The starting design is an antibody Fv that sits mainly against the β-strands of its target, a carboxypeptidase regulatory-like domain-containing protein from Lysobacter. It engages through CDR-H2 and CDR-H3 of the heavy chain (HC) and CDR-L3 of the light chain (LC). All structures and binding effects here are computed estimates that await experimental confirmation.

Target sequence: MSSKRLAATLAVMLFGAVSLAQAQSSSGSITGTAVAGDVVNIQGAVTGFHRELKIEKDGKYSVRAVPTGSYIVTVTHADGTQTESAIEVRVGSSARVK

Starting design: VH: QVQLQESGPGLVKPSETLSLTCTVSGGSIRGDDYSWGWIRQPPGKGLEWIGSIYDNGVPLYNPSLKSRVTISVDTSKNQFSLKMNSMTAADTAVYYCARLDIRPPNERIKKLTRHFAYWGQGTLVTVSS VL: QSALTQPPSVSGAPGQRVAISCTGSSANIGSGYGVHWYQQLPRTAPKLLIYGNSIRASGVPDRFSGSQSGTSASLVITGLQPEDEADYFCQSYIFSVLALVFGTGTKVTVL

Predicted complex (target, then binder):
């Protein structure tokens, strides 16, 4: 690895660390279970937070450093059907998608 | 059949808080296939969505009104409510409550649809000193 | 962020066809969540007419039809009747802000 790549890597990690520290002071997490082939979409109204997860194995999923607020979690199954959950993320808590 | 009825004062003074309640009858406020909305209409003008709430208490708000709106739900009373702070003459309107039906995707529409299937009759709220 | 655009008014004689446009953007109509239509008779609450672009609500006559293409939608009334004189509103969804949005409204006049 050249010294230029090491410096760029360190700068990216420093910006990432600052961003994560601020999110953790007013953030929580979202958890749920899904099956292989599901696409989990997480959308916040106020925060602008958006995340899309493509589920490759049956089991639990977790999204951390989620800003506090109201969210819609939409699960699209492999057959094209969808479910929707409304959840509230609070400081330091794990909001569970039913 | 599900019915919705708005109740609350018809007159609010400027700068004060509007408080309205919607009572749901003929069906339960609890359910996964719908949420509960507030919509207003100034006299002679169009419809404006204020916000909606799910039976678990999670609200969604119109971004332009969010700073002064609070929507809440009381499932034990089969009711949901609207509070809107800092009322002005521009807030004079008919206020409706409605059920927002969330319908699953099908071969024609691949995403959940969200439409207001049942409406209350509306209540006029006038903001006047 | 702004309301969906509808013509302020359209008119037709009894038996004629009228069409009401509803124009939005890729962020709302164009994102595939469907367009819904409401009829509001004078001094009454709105009533659901069409949902999911083209599905008639229970009891709505088949002379009402809806469609969506790109970032626009249309409500068509064929065989126009005097009782169709009302205001008509379209409605869509903006997923990026989880917000519902109505059109500006169209008054249908029966001549």
């Amino acid at each position: 690895m050249s010294s230029k790549r090491l410096a760029a890597t360190l700068a990216v990690m420093l910006f990432g660390a600052v961003s994560l520290a601020q999110a953790q002071s007013s953030s929580g997490s979202i958890t749920g279970t899904a099956v292989a082939g599901d696409v989990v979409n997480i959308q916040g109204a106020v925060t602008g937070f958006h995340r899309e997860l493509k589920i490759e194995k049956d089991g639990k999923y977790s999204v951390r450093a989620v800003p506090t607020g109201s969210y819609i979690v939409t699960v699209t199954h492999a057959d094209g059907t969808q479910t929707e959950s409304a959840i509230e993320v609070r400081v330091g808590s794990s909001a569970r998608v039913k | 059949q599900v019915q919705l009825q708005e109740s609350g004062p018809g007159l609010v003074k400027p700068s004060e808080t509007l408080s309205l309640t919607c009572t749901v009858s003929g069906g339960s406020i609890r359910g996964d296939d719908y949420s509960w909305g507030w919509i207003r209409q100034p006299p002679g003008k169009g419809l404006e969505w204020i916000g909606s709430i799910y039976d678990n208490g999670v609200p969604l708000y119109n971004p332009s009104l969010k700073s002064r709106v609070t929507i809440s739900v009381d499932t034990s009373k089969n009711q949901f409510s609207l509070k809107m702070n800092s009322m002005t003459a521009a807030d004079t309107a008919v206020y409706y409550c409605a059920r927002l039906d969330i319908r699953p995707p099908n071969e024609r529409i691949k995403k959940l649809t969200r439409h207001f299937a049942y409406w209350g009759q509306g209540t006029l709220v006038t903001v006047s000193s | 962020q702004s309301a969906l655009t509808q013509p302020p008014s359209v008119s037709g004689a009894p038996g004629q066809r009228v069409a009401i446009s509803c124009t939005g953007s890729s962020a709302n109509i164009g994102s595939g969540y469907g367009v819904h239509w409401y009829q509001q008779l004078p001094r009454t609450a709105p009533k659901l007419l069409i949902y999911g672009n083209s599905i008639r609500a229970s009891g709505v006559p088949d002379r009402f039809s809806g469609s969506q293409s790109g970032t626009s939608a249309s409500l068509v009334i064929t065989g126009l009747q005097p009782e169709d004189e009302a205001d008509y509103f379209c409605q869509s969804y903006i997923f990026s802000v989880l917000a519902l949005v109505f059109g500006t409204g169209t008054k249908v006049t029966v001549l």

Numbering is sequential along each chain, and residues without an HC or LC label belong to the target. CDR-H2 covers Ile72, Ala86 and Ile87, CDR-H3 runs along Thr81, Gln82 and Glu84, and CDR-L3 meets Asn41, Gln43, Gly44 and Ala45. Each mutant is compared with its parent, the best design up to that point.

The first mutant, LC p.Phe95Gln, replaces a ring that rests against Asn41 and Gln43. Computed binding goes up, and this mutant becomes the parent. LC Gln95 stays against Gln43 and adds a hydrogen bond to Asn41, suggesting that these target amides favor a polar partner.

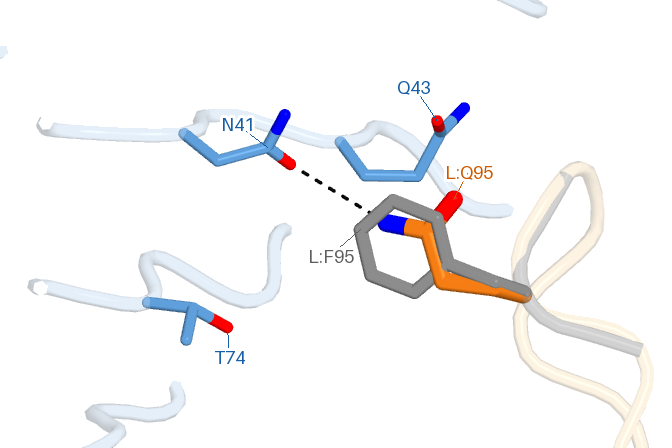
LC p.Phe95Gln beside Asn41, Gln43 and Thr74, with the old side chain gray, the new one orange and target residues blue. Dashes in these pictures mark polar contacts in a single prediction; only those that persist from model to model count as bonds in the text.

HC p.Tyr54Trp is combined with LC p.Leu98Ile. HC Tyr54 lies against Ile72 and Ala86 and hydrogen-bonds to Glu84, while LC Leu98 contacts Gln43, Gly44, Ala45 and Ile72. The predicted effect is strongly negative. No reliable binding mode emerges, so contacts cannot explain the result, although a larger ring or altered branching could disturb the fit around Ile72.

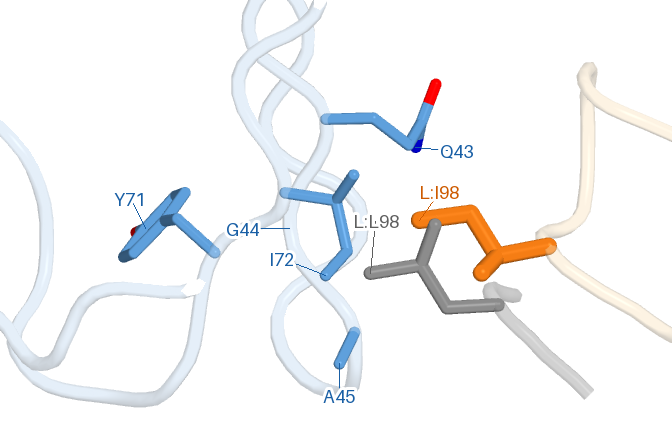
LC p.Leu98Ile with Gln43, Gly44, Ala45, Tyr71 and Ile72.

HC p.Tyr54Phe removes the hydroxyl that bonds to Glu84, and the accompanying HC p.Pro105Glu replaces a proline touching Gln82. The pair is predicted to be neutral and is not retained. HC Phe54 still covers Ile72 and Ala86, whereas HC Glu105 makes no lasting contact. HC Arg103 and HC Lys110 gain hydrogen bonds to the Gln82 backbone, while those to Ser70 and Asn41 lapse. The ring may matter more than its hydroxyl, though the new bonds could mask a cost.

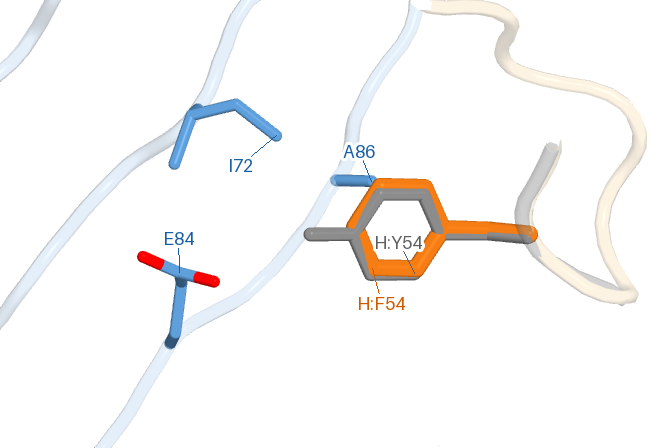
HC p.Tyr54Phe with Ile72, Glu84 and Ala86, the old binder superimposed on the new pose.

HC p.Leu112Asn alters a residue that leans on Gln82 and Glu84 and forms a backbone hydrogen bond with Gln82. Computed binding is essentially unchanged, and the parent stays. HC Asn112 loses the packing but keeps the bond, which may be the more useful interaction.

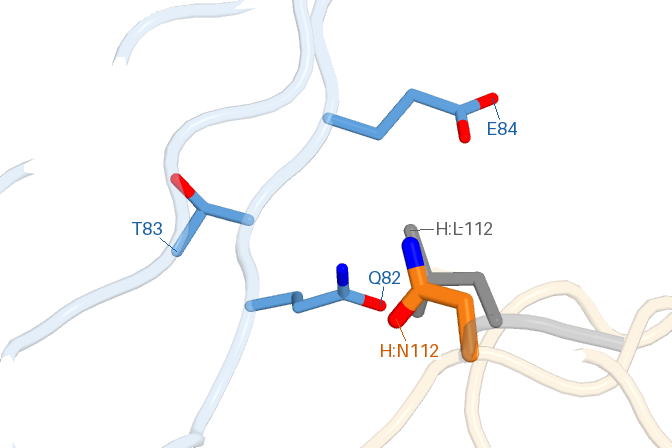
HC p.Leu112Asn with Gln82, Thr83 and Glu84.

In the mutant carrying HC p.Asn56Ser and HC p.Ile102Phe, the original asparagine hydrogen-bonds to the Ala86 backbone and the isoleucine grazes Glu84. Computed binding goes down sharply. HC Ser56 only brushes Ala86, HC Phe102 has no persistent contact, and neighboring contacts rearrange. Serine may be too short to make the bond, but the aromatic substitution could also be responsible.

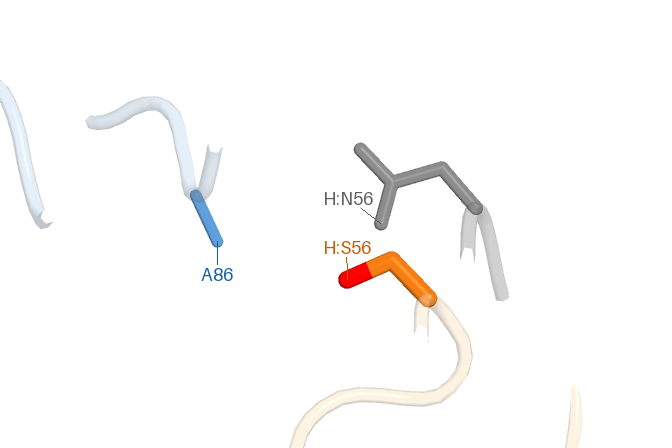
HC p.Asn56Ser with Ala86.

LC p.Ser96Pro changes a residue that makes a backbone hydrogen bond with Gln43. The substitution is predicted to be harmless, with no gain to carry forward. LC Pro96, which has no backbone NH, merely skims Gln43 and Gly44. The bonds to Ser70 and Asn41 also disappear, while HC Lys111 reaches Gln82. The contacts do not explain why these losses cost so little.

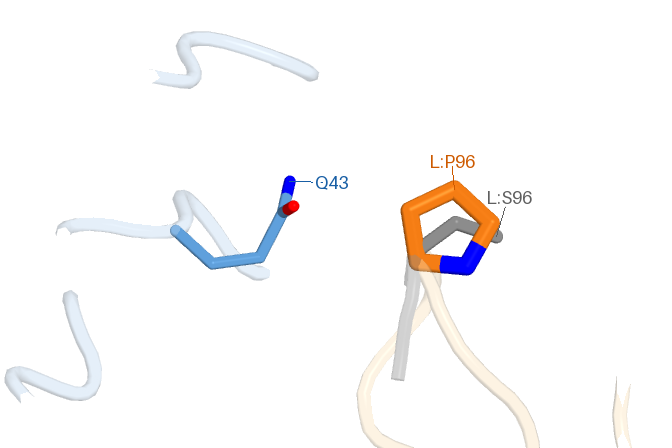
LC p.Ser96Pro with Gln43.

HC p.Val58Ala and HC p.Pro59Gln affect adjacent residues. The valine touches Ser70, Ala86 and Ile87, and the proline has a backbone hydrogen bond with Ser70. The predicted effect is neutral, leaving the parent in place. HC Ala58 retains only Ala86, while HC Gln59 preserves the backbone bond. New CDR-H3 contacts with Gln82 and Thr83 may offset losses here and at Gln43, Gly44 and Val46.

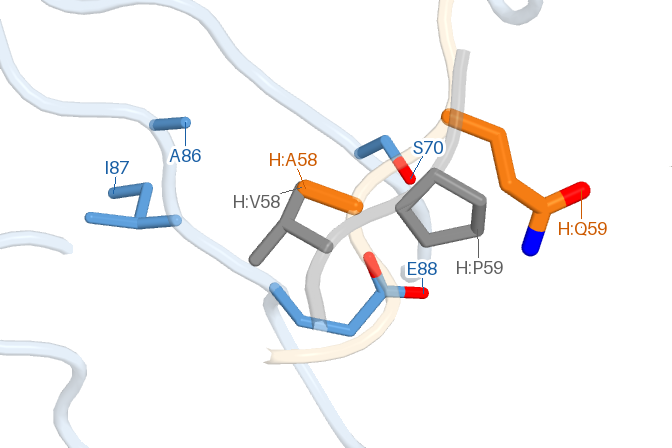
HC p.Val58Ala and HC p.Pro59Gln with Ser70, Ala86, Ile87 and Glu88.

LC p.Leu98Phe enlarges the side chain that sits among Gln43, Gly44, Ala45 and Ile72. This is predicted to be deleterious. LC Phe98 keeps those neighbors except Gly44, but hydrogen bonds to Asn41, Ser70 and Gln82 are lost elsewhere. The site appears sensitive to shape, and the ring may nudge the Fv out of position.

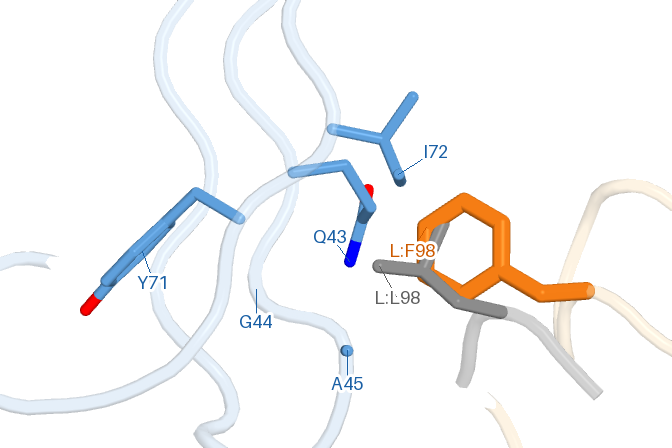
LC p.Leu98Phe with Gln43, Gly44, Ala45, Tyr71 and Ile72.

LC p.Leu98Ser shrinks the same side chain and comes with LC p.Ser96Lys, at the residue bonded to Gln43. Together they are predicted to be very harmful. LC Lys96 maintains the backbone bond, but LC Ser98 reaches only Ala45. Lost hydrophobic packing is the likely cause, although a cost from lysine is not excluded.

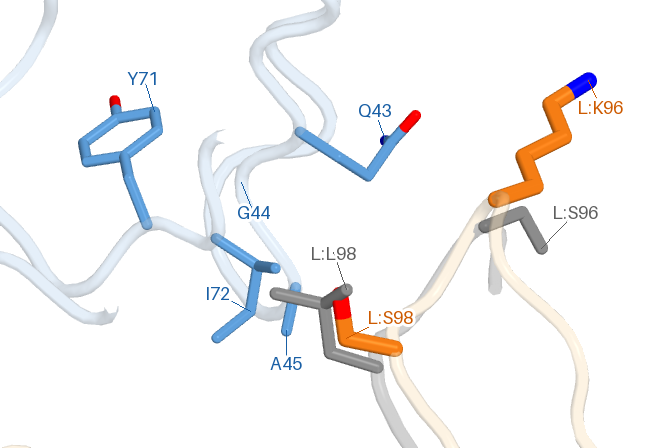
LC p.Leu98Ser and LC p.Ser96Lys with Gln43, Gly44, Ala45, Tyr71 and Ile72.

HC p.Pro59Ala and HC p.Pro104Asn replace the proline bonded to Ser70 and a proline with no regular target contact. The pair is predicted to be beneficial, and both substitutions join LC Gln95 in the new parent. HC Ala59 only grazes Ser70, HC Asn104 remains unengaged, and contacts of HC Pro105 with Gln82 and LC Leu98 with Gly44 fade. These changes do not account for the gain, which might reflect relaxation of either loop.

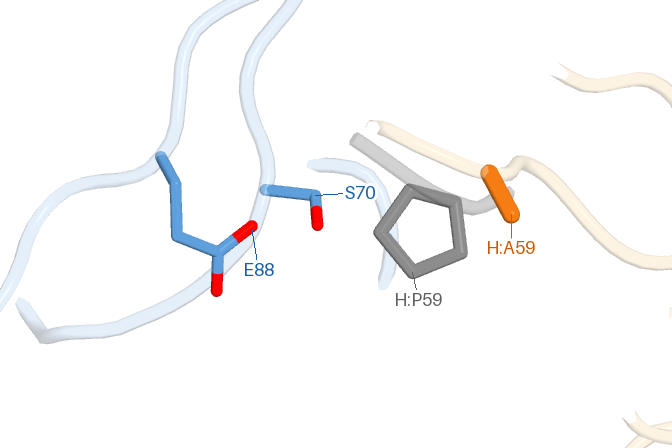
HC p.Pro59Ala with Ser70 and Glu88.

HC p.Tyr54Asn exchanges the ring contacting Ile72, Ala86 and Glu84 for a small amide, while HC p.Arg103Ser alters a residue that does not engage the target in this parent. The predicted effect is large and negative. HC Asn54 scarcely reaches Ala86, and HC Ser103 stays unengaged. Nearby, HC Asn56 loses its bond to Ala86 and HC Val58 leaves Ile87. A six-membered aromatic ring probably helps seat CDR-H2, consistent with the tolerance of phenylalanine, though the substitutions are not separated.

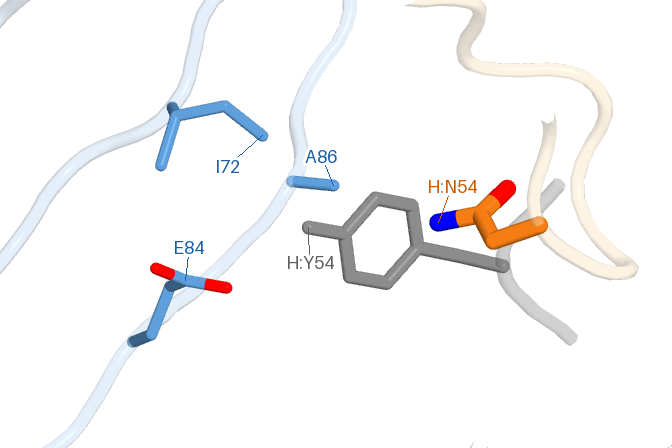
HC p.Tyr54Asn with Ile72, Glu84 and Ala86.

HC p.Leu60Trp and HC p.Ile102Pro change residues lying against Ile72 and Glu84, respectively. Computed binding goes down steeply. HC Trp60 still touches Ile72, but HC Tyr54 no longer does, and HC Pro102 largely withdraws from Glu84. Tryptophan may crowd the tyrosine away. Alternatively, the isoleucine may support the CDR-H3 conformation, since the mutant with phenylalanine there also fares badly.

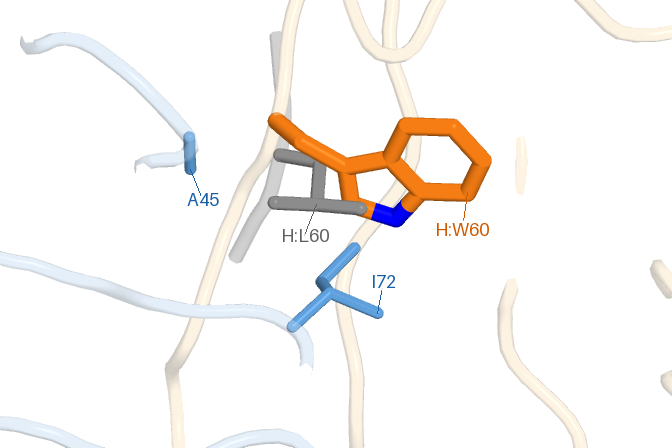
HC p.Leu60Trp with Ala45 and Ile72.

HC p.Leu112Gln is paired with LC p.Leu98Ile. The HC leucine contacts Gln82, Thr83 and Glu84 and has the backbone bond with Gln82, while the LC leucine touches Gln43, Ala45 and Ile72. This combination is predicted to be strongly deleterious. HC Gln112 touches only Gln82 and loses the bond that asparagine preserved. LC Ile98 keeps the same neighbors, yet both mutants containing it do poorly, so either substitution may be at fault.

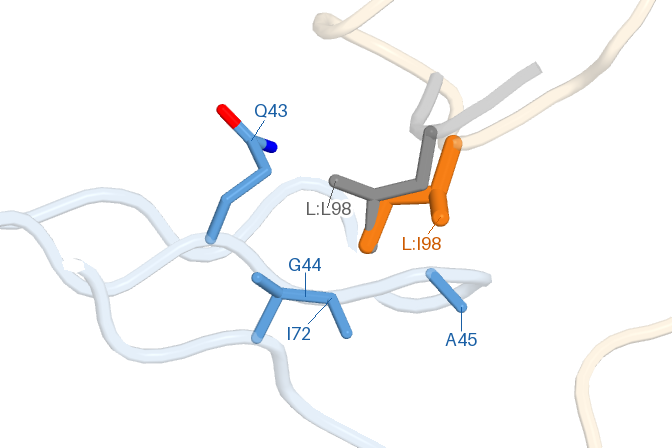
LC p.Leu98Ile with Gln43, Gly44, Ala45 and Ile72.

HC p.Arg114Ala removes the side chain that forms a salt bridge with Glu84. On its own, it makes computed binding go down markedly. The Fv adopts a different pose, with HC Ala114 against Val46 and joined to it by a backbone hydrogen bond. The charge pair probably anchors the original orientation.

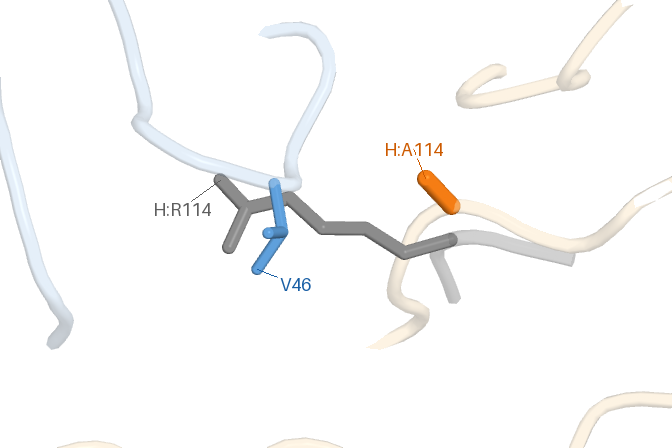
HC p.Arg114Ala with Val46, the old binder superimposed on the new pose.

HC p.Ile109Asp, at a position without sustained target contact, accompanies HC p.Leu112Arg, at the leucine bonded to Gln82 and lying along Thr83 and Glu84. The predicted effect is negative. HC Asp109 remains unengaged. HC Arg112 touches Gln82 and forms a salt bridge with Glu84 but, like glutamine, loses the backbone bond. The extra charge pair may not compensate, although the aspartate could carry its own penalty.

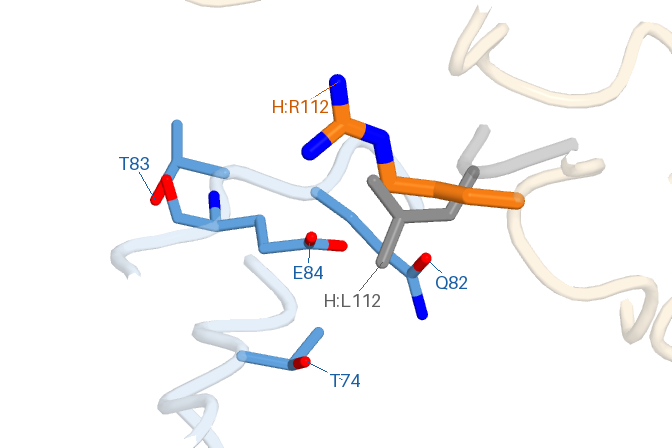
HC p.Leu112Arg with Thr74, Gln82, Thr83 and Glu84.

HC p.Arg108Gly strips the side chain from a CDR-H3 residue with no stable target contact. It is predicted to be neutral and is not kept. HC Gly108 is equally unengaged, suggesting that this position contributes little.

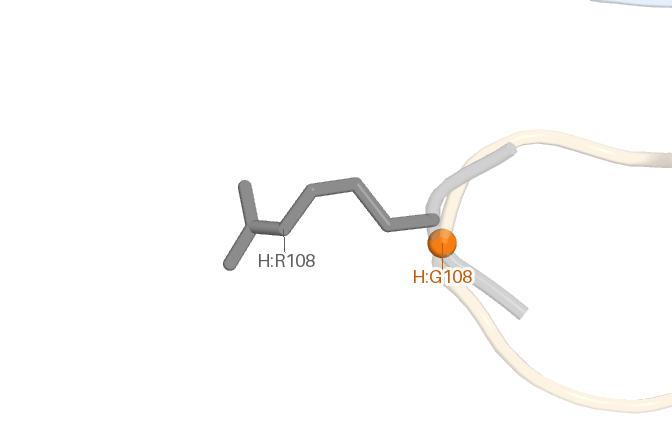
HC p.Arg108Gly, with no target residue close enough to be drawn.

HC p.Arg114Lys and LC p.Gln95His change the salt-bridge partner of Glu84 and the hydrogen-bond partner of Asn41. The pair is predicted to be helpful, and both are kept. HC Lys114 preserves the salt bridge, while LC His95 bonds to Asn41 and also rests against Gln43. LC Leu98 regains Gly44, and HC Leu112 leaves Glu84. Histidine may combine a ring's packing with glutamine's polarity, but the gain cannot be assigned to either substitution alone.

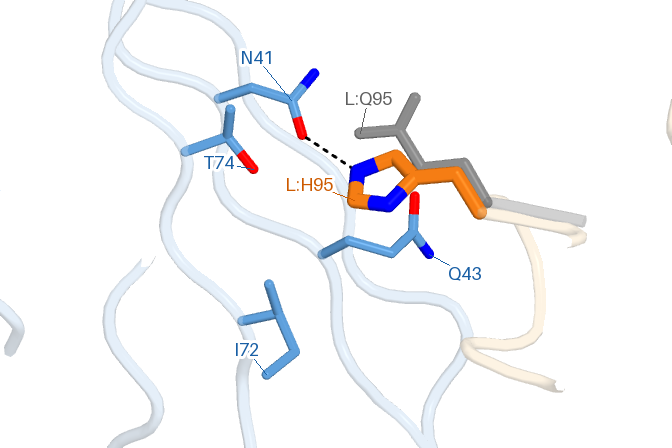
LC p.Gln95His with Asn41, Gln43, Ile72 and Thr74.

This mutant is the best overall. It differs from the start by HC p.Pro59Ala, HC p.Pro104Asn, HC p.Arg114Lys and LC p.Phe95His, and its computed binding is far better. Its confidently modelled interface also includes a salt bridge from HC Asp32 to Lys98, contact between HC Ile109 and Gly80, and hydrogen bonds from HC Arg103 and HC Lys110 to the Gln82 backbone.

Final design: VH: QVQLQESGPGLVKPSETLSLTCTVSGGSIRGDDYSWGWIRQPPGKGLEWIGSIYDNGVALYNPSLKSRVTISVDTSKNQFSLKMNSMTAADTAVYYCARLDIRNPNERIKKLTKHFAYWGQGTLVTVSS VL: QSALTQPPSVSGAPGQRVAISCTGSSANIGSGYGVHWYQQLPRTAPKLLIYGNSIRASGVPDRFSGSQSGTSASLVITGLQPEDEADYFCQSYIHSVLALVFGTGTKVTVL

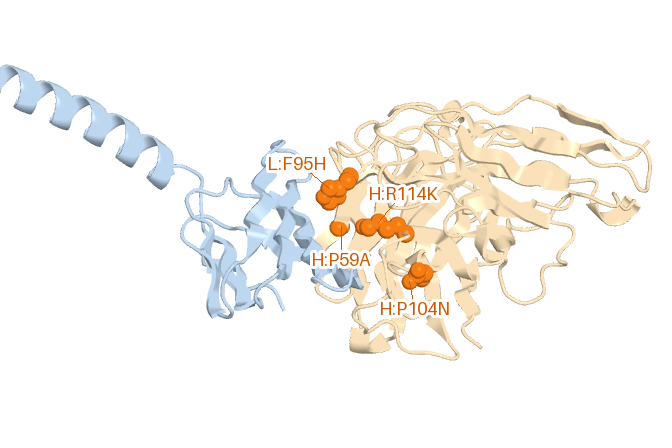
The whole final complex, with the target pale blue, the binder pale orange and side chains that differ from the start as orange spheres.

For this target, the predictions favor a positive side chain at HC 114 to pair with Glu84 and a hydrogen-bonding side chain, glutamine or histidine, at LC 95 to meet Asn41. The nonpolar surface around Ala45, Ile72 and Ala86 appears best covered by leucine at LC 98 and HC 60 and by tyrosine, or possibly phenylalanine, at HC 54. Paired substitutions also argue, less directly, for keeping HC Asn56, HC Ile102 and a residue at HC 112 that preserves the backbone bond with Gln82, as leucine and asparagine do. HC 59 and HC 108 appear permissive. The changes to avoid are removing the charge at HC 114, markedly enlarging or shrinking the side chains around Ile72, and trading the Gln82 backbone bond for a longer polar side chain.